A tyrosine on a helix, surrounded by largely nonpolar side chains, marks the site on this target, a PAS domain-containing protein from Rhizobiaceae. The binder is a nanobody, with binding loops CDR1, CDR2 and CDR3. All structures and binding effects here are computed predictions, not experimental results.

Target: MSRSDEERRRLDALYGPALPAGGNGIQPHEMSVSPRSRQKLDQRSAVGLADYLAQLLDLSLSNLFPEIFHLLWIVDEDGDLWFSVQEVIDGSAATIGILPKAVQARPLNLQKLGHPTLIGDQRKLGRIGGELVFDPNDPEGSGRSFCLTNASGRYGLRPGQRMEHLQAVAGKFAENGLHFWLDFQTPRH

Starting binder: QVQLVESGGGLVQAGGSLRLSCAASESISSIFQTGWFRQAPGPEREFVATIWNWGGATYYRNSVKGRFTISRDNAKNTVYLQMNNMKPEDTAVYYCAAITIELTGFIILYAYWGQGTQVTVSS

Modelled complex:
Amino acid sequence: MSRSDEERRRLDALYGPALPAGGNGIQPHEMSVSPRSRQKLDQRSAVGLADYLAQLLDLSLSNLFPEIFHLLWIVDEDGDLWFSVQEVIDGSAATIGILPKAVQARPLNLQKLGHPTLIGDQRKLGRIGGELVFDPNDPEGSGRSFCLTNASGRYGLRPGQRMEHLQAVAGKFAENGLHFWLDFQTPRH
Amino acid sequence: QVQLVESGGGLVQAGGSLRLSCAASESISSIFQTGWFRQAPGPEREFVATIWNWGGATYYRNSVKGRFTISRDNAKNTVYLQMNNMKPEDTAVYYCAAITIELTGFIILYAYWGQGTQVTVSS
Repeated sequence: MSRSDEERRRLDALYGPALPAGGNGIQPHEMSVSPRSRQKLDQRSAVGLADYLAQLLDLSLSNLFPEIFHLLWIVDEDGDLWFSVQEVIDGSAATIGILPKAVQARPLNLQKLGHPTLIGDQRKLGRIGGELVFDPNDPEGSGRSFCLTNASGRYGLRPGQRMEHLQAVAGKFAENGLHFWLDFQTPRH
Repeated sequence: QVQLVESGGGLVQAGGSLRLSCAASESISSIFQTGWFRQAPGPEREFVATIWNWGGATYYRNSVKGRFTISRDNAKNTVYLQMNNMKPEDTAVYYCAAITIELTGFIILYAYWGQGTQVTVSS
């Protein structure tokens, strides 16, 4: 057994297998356009994310904030975590803005740069994807204001996904100094 | 830098109407979100209404829903608050606020506030 097969099995145990996009599949623009805010999680990008989250807490716009904040994340085939905010385009190859969580893109003739755009290669294989949302109401009382979920129609909510997979993702954030409470969501039938 | 200038405040009788304007110094197409807040005599500023940059999605404080309407005119770089069927409890200084987003690097949010305009509703 090669070392690459051993690493693949290790990542499969941590995050689940790397699979194609589920749900409605991949839209044509998602094959060619990348979000401008797309970052791989590492020590440097974690500082930028932490600064952004601190700004969100400081703005005193909390009645608006739960409806604005929409961070996408995904773990790719190599076990790297990528994240971005929910960007939109108007048919061009360039981002024109950020879509609030409460606003639907379709009635506005905007296209979302969804989870598949976070994966750089054309196969668009992902292990697990979801969202980071503002929610200060952790039922465990952690005092953390942001919640990590596996809420992704293309890469989350899969039958084989388990809490320990989301916990491993939280571990990647924690290795970079970012601590979130977790809301693991099961597939709907 | 975005500058916001409110106008249209004043004295109105209960049941009357008033329209506030918030003129932005830059194109409102670059402004992510605009909203109205108000502060009565007392400690807290409260949310009144917001409008998103795209398509006019709006949200209102429950106590003003059905009476107040937020709108925008992109050609004039102006956001409006139409206040109908006004009540004495609507008396406050009304503030316009805007959030802009910079996508250099990851994300930077900037919040801007106007100077405020007094609205007084007499019995």

Numbering is sequential along each chain, with no antibody scheme applied. Each variant is compared with the reference, the best design so far.

## Variant 1

Problem: The binder's Trp52 (CDR2) rests on target Pro100 and Val103, and its Ile101 (CDR3) on target Ile98. Trp52Ile with Ile101Arg: keep or toss?

Solution: Toss; predicted binding worsens greatly. No reliable pose emerges, so the lost ring and the added charge both remain suspects.

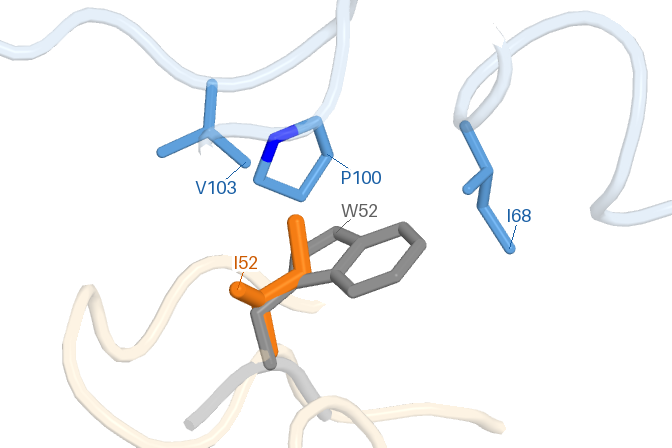
Trp52Ile, overlaid on the reference pose, with the old side chain gray, the new orange, and target Ile68, Pro100 and Val103 blue. Only one of the repeated predictions is pictured each time, with dashes for its possible hydrogen bonds; the text goes by what most predictions agree on, which may be fewer bonds.

## Variant 2

Problem: In CDR3, Ile101 touches target Ile98, while Leu109 meets target Tyr52 and Leu56 and makes a backbone hydrogen bond to Gln55. Would Ile101Trp with Leu109Gln make the binder better?

Solution: Probably not; it looks worse. The pose is uncertain, though extra bulk or added polarity could disturb these nonpolar contacts.

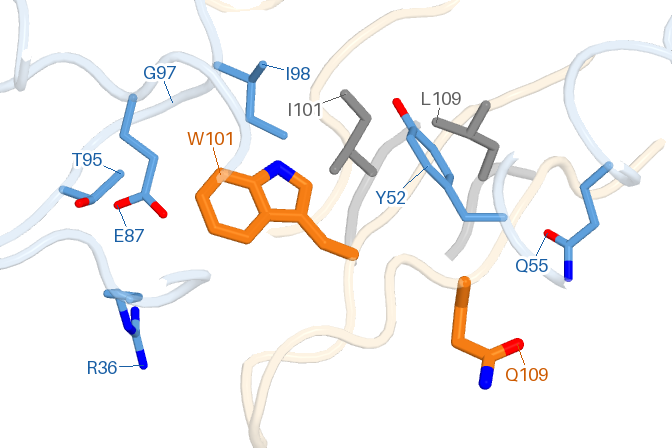
Ile101Trp and Leu109Gln with target Tyr52, Gln55 and Ile98.

## Variant 3

Problem: Ile99 in CDR3 contacts target Leu61. True or false: relative to the reference, Ile99Tyr would favor binding.

Solution: False; predicted binding is about the same. The tyrosine only grazes target Leu59 and Leu61, so its ring apparently adds little.

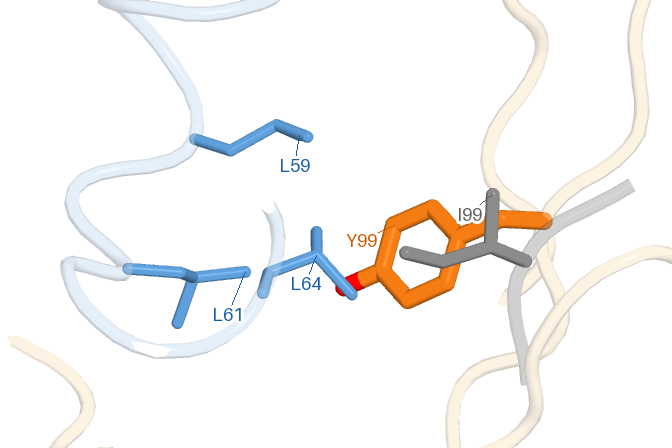
Ile99Tyr with target Leu59, Leu61 and Leu64.

## Variant 4

Problem: Tyr59 in CDR2 lies against target Ala102. Should Tyr59Arg be avoided?

Solution: Not necessarily; it is predicted to be neutral. The arginine forms a salt bridge with target Glu67, which may merely offset the lost packing. The reference stays.

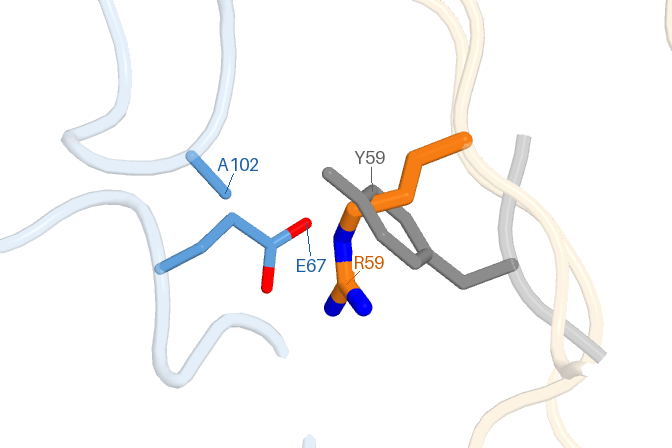
Tyr59Arg with target Glu67 and Ala102.

## Variant 5

Problem: Binder Trp52 covers target Pro100 and Val103. Trp52Phe: keep or toss?

Solution: Either; modelled binding hardly changes, and the reference keeps tryptophan. Phenylalanine meets target Ile68 and Pro100, while the binder's framework Phe37 gains target Ser60. A smaller aromatic ring seems adequate.

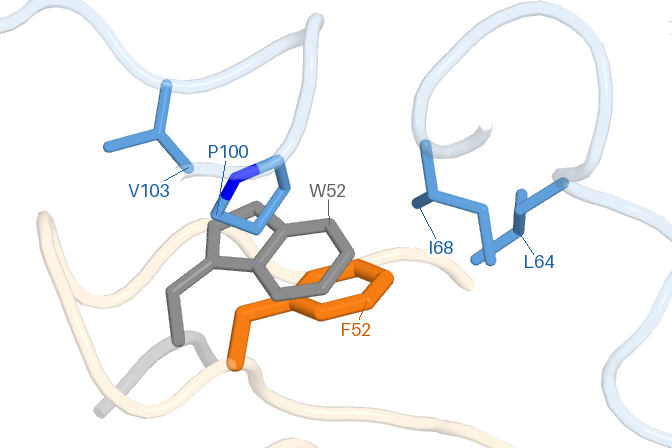
Trp52Phe with target Ile68, Pro100 and Val103.

## Variant 6

Problem: In CDR3, Ile107 touches target Ser37, Tyr52 and Val85, and Leu109 touches target Tyr52, Gln55 and Leu56. Would Ile107Phe with Leu109Val make the binder better?

Solution: Probably not; it looks unchanged, and neither edit is carried forward. Phenylalanine adds target Phe83, while valine loses target Leu56 but packs against Gln55 and retains the backbone hydrogen bond. The changes may each be harmless, or may cancel.

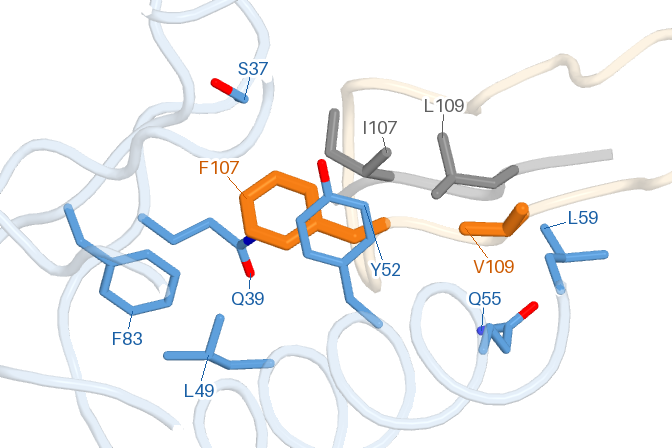
Ile107Phe and Leu109Val with target Tyr52, Gln55 and Phe83.

## Variant 7

Problem: Ala57 in CDR2 brushes target Val103, and binder Leu109 leans on target Tyr52 and Leu56. True or false: Ala57Asn with Leu109Gly would favor binding.

Solution: False; the pair is predicted to disfavor it. Glycine removes a nonpolar side chain, a plausible cost, but there is no dependable pose and the asparagine may share the blame.

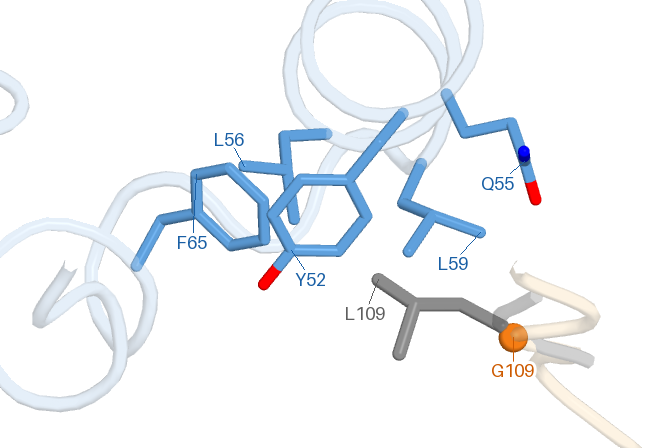
Leu109Gly, overlaid on the reference pose, with target Tyr52, Gln55 and Leu56.

## Variant 8

Problem: In CDR3, Leu103 lies against target Arg36, and Ile107 against target Ser37, Tyr52 and Val85. Should Leu103Glu with Ile107Met be avoided?

Solution: Yes, computed binding drops. Glutamate near arginine suggests a salt bridge, but no trustworthy pose supports one. Either edit may spoil nonpolar packing.

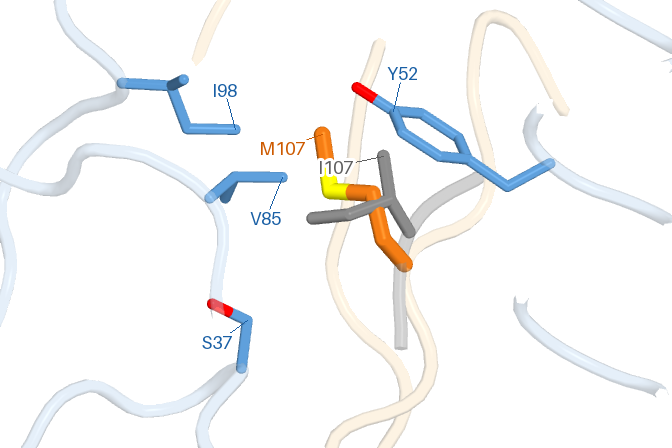
Ile107Met with target Ser37, Tyr52 and Val85.

## Variant 9

Problem: Binder Ala57 just reaches target Val103, and binder Ile101 sits on target Ile98. Ala57Gly with Ile101Ser: keep or toss?

Solution: Toss; binding is expected to worsen. The contacts are unresolved, but both edits remove nonpolar surface, which may explain the decline.

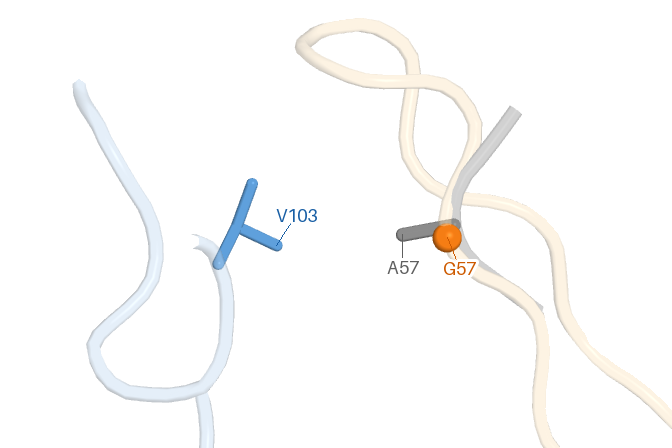
Ala57Gly, overlaid on the reference pose, with target Val103.

## Variant 10

Problem: Gly55 in CDR2 makes glancing contact with target Leu108. Would Gly55Lys make the binder better?

Solution: Probably, yes. Predicted binding improves, and this variant becomes the reference. Lysine also only skims target Leu108, so the contacts do not explain the gain.

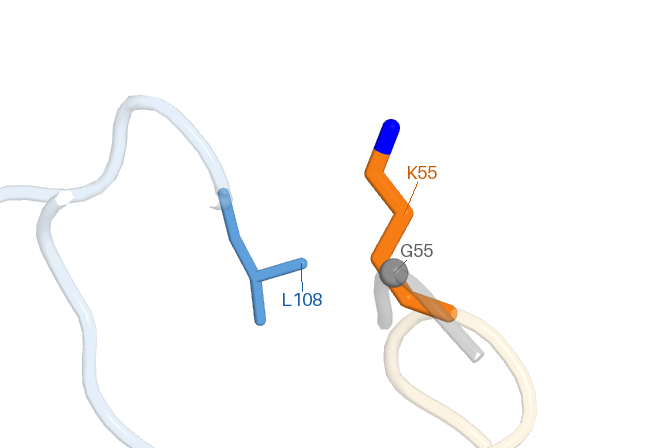
Gly55Lys with target Leu108.

## Variant 11

Problem: Binder Ile101 still touches target Ile98. True or false: relative to the new reference, Ile101Leu would favor binding.

Solution: False; modelled binding is essentially unaffected, so isoleucine stays. Leucine holds the same contact, and binder Phe106 gains target Gln39. Similar size and greasiness probably make the two interchangeable.

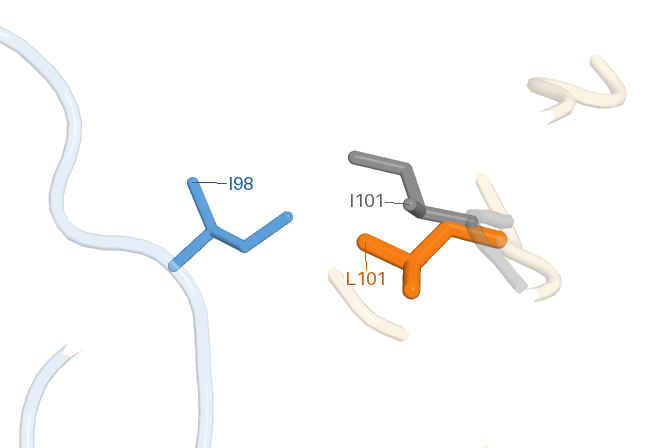
Ile101Leu with target Ile98.

## Variant 12

Problem: In the current reference, binder Leu103 rests on target Ile98. Should Leu103Gln be avoided?

Solution: Yes, predicted binding drops sharply, with no reliable pose. Glutamine is close to leucine in size, so polarity is the likely trouble, consistent with the glutamate in variant 8.

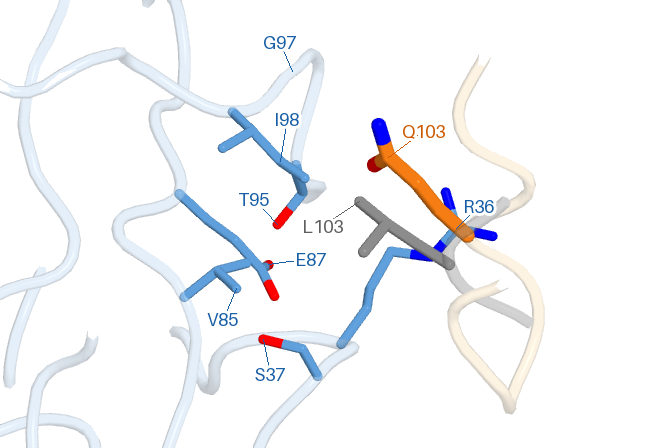
Leu103Gln, overlaid on the reference pose, with target Arg36, Val85 and Ile98.

## Variant 13

Problem: Binder Ile101 presses against target Ile98. Ile101Gly: keep or toss?

Solution: Toss; computed binding worsens. The pose is uncertain, but glycine offers no side chain and may loosen the loop. A need for a medium nonpolar residue would also fit the arginine, tryptophan, serine and leucine variants.

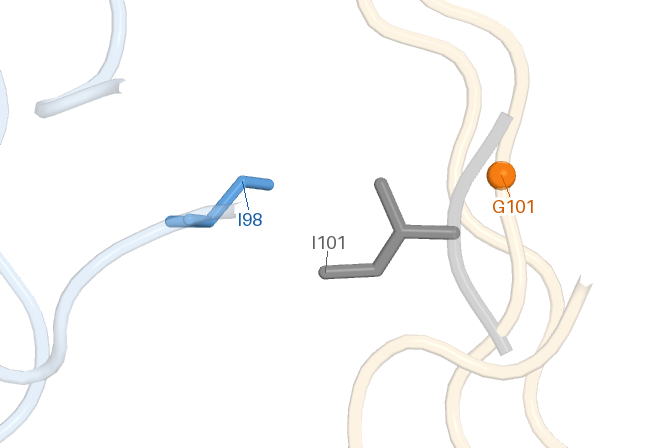
Ile101Gly with target Ile98.

## Variant 14

Problem: Trp54 in CDR2 contacts target Ile96, Gly97 and Leu110, and binder Leu109 contacts target Tyr52, Gln55 and Leu56. Would Trp54Ile with Leu109Val make the binder better?

Solution: Probably, yes, and by a wide predicted margin; this becomes the reference. Isoleucine keeps tryptophan's partners and adds target Val88. Valine gives up target Leu56 but preserves the other contacts and the backbone hydrogen bond. Compact branched side chains may fit more snugly, although neither edit can be credited alone.

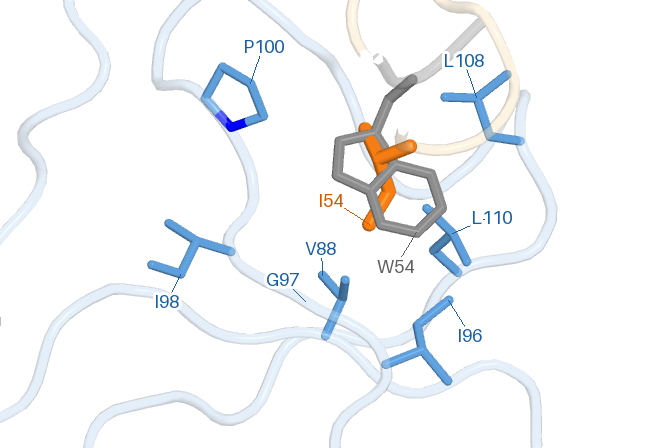
Trp54Ile with target Val88, Ile96, Gly97 and Leu110.

## Variant 15

Problem: Binder Lys55 now lies along target Leu108 and Leu110, and binder Val109 against target Tyr52 and Gln55. True or false: Lys55Gly with Val109Leu would favor binding.

Solution: False; the pair is predicted to disfavor it strongly. Leucine regains target Leu56, but glycine loses target Leu110 and scarcely reaches Leu108. Ile54 apparently needs lysine's long hydrocarbon stem, the smaller valine, or both alongside it.

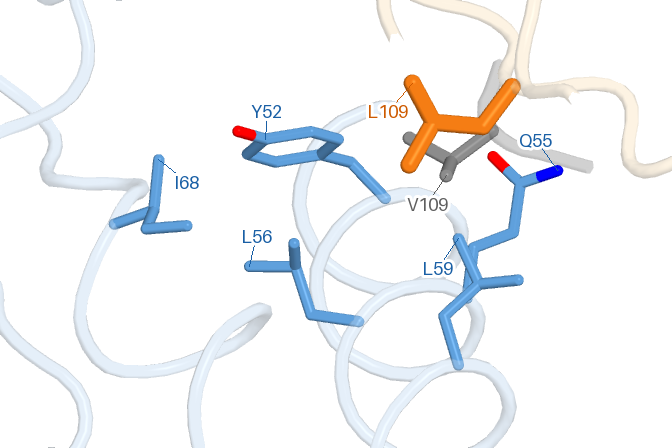
Val109Leu with target Tyr52, Gln55 and Leu56.

## Variant 16

Problem: Binder Trp52 still spans target Pro100 and Val103. Should Trp52Leu be avoided?

Solution: Yes, modelled binding drops steeply. Leucine retains only target Pro100, and binder Ala57 also loses target Val103. Since phenylalanine is tolerated in an earlier reference and the isoleucine variant fares badly, a flat aromatic face against the proline probably matters.

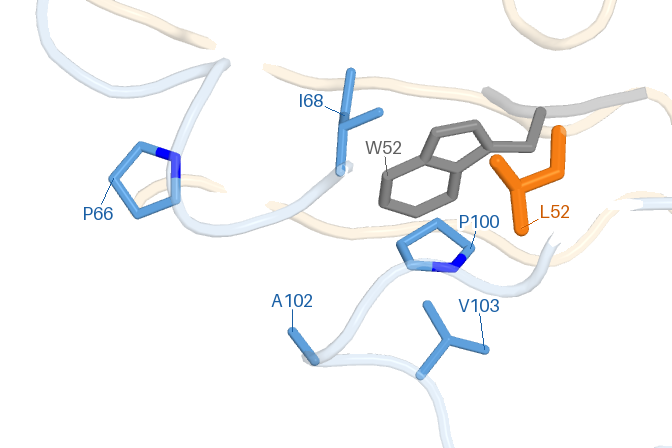
Trp52Leu with target Ile68, Pro100 and Val103.

## What the target wants

The best design overall is variant 14, carrying Trp54Ile, Gly55Lys and Leu109Val. It is predicted to bind far better than the start, with moderate confidence in its modelled interface.

Final binder: QVQLVESGGGLVQAGGSLRLSCAASESISSIFQTGWFRQAPGPEREFVATIWNIKGATYYRNSVKGRFTISRDNAKNTVYLQMNNMKPEDTAVYYCAAITIELTGFIIVYAYWGQGTQVTVSS

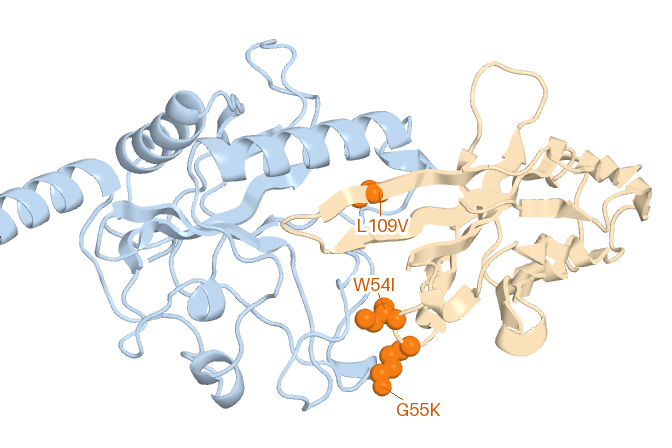
The final complex, with the target pale blue, the binder pale orange and the side chains changed from the start as orange spheres.

The predictions favor a mostly nonpolar interface built from CDR2 and CDR3. Binder Phe106, never edited, nestles among target residues including Leu49, Tyr52, Leu71, Phe83 and Val85. Binder Ile107 and Val109 join it around target Tyr52, with Val109 making the backbone hydrogen bond to target Gln55. Elsewhere in CDR3, they favor isoleucine or leucine at 101 and leucine at 103.

In CDR2, they favor an aromatic ring at 52, and Ile54 and Lys55 in combination with Val109, the first two covering the target patch of Val88, Ile96, Leu108 and Leu110. They disfavor leucine at binder position 52, glycine at 101 and glutamine at 103. Paired edits also suggest, less firmly, avoiding polar or very bulky residues at 101 and glutamine or glycine at 109.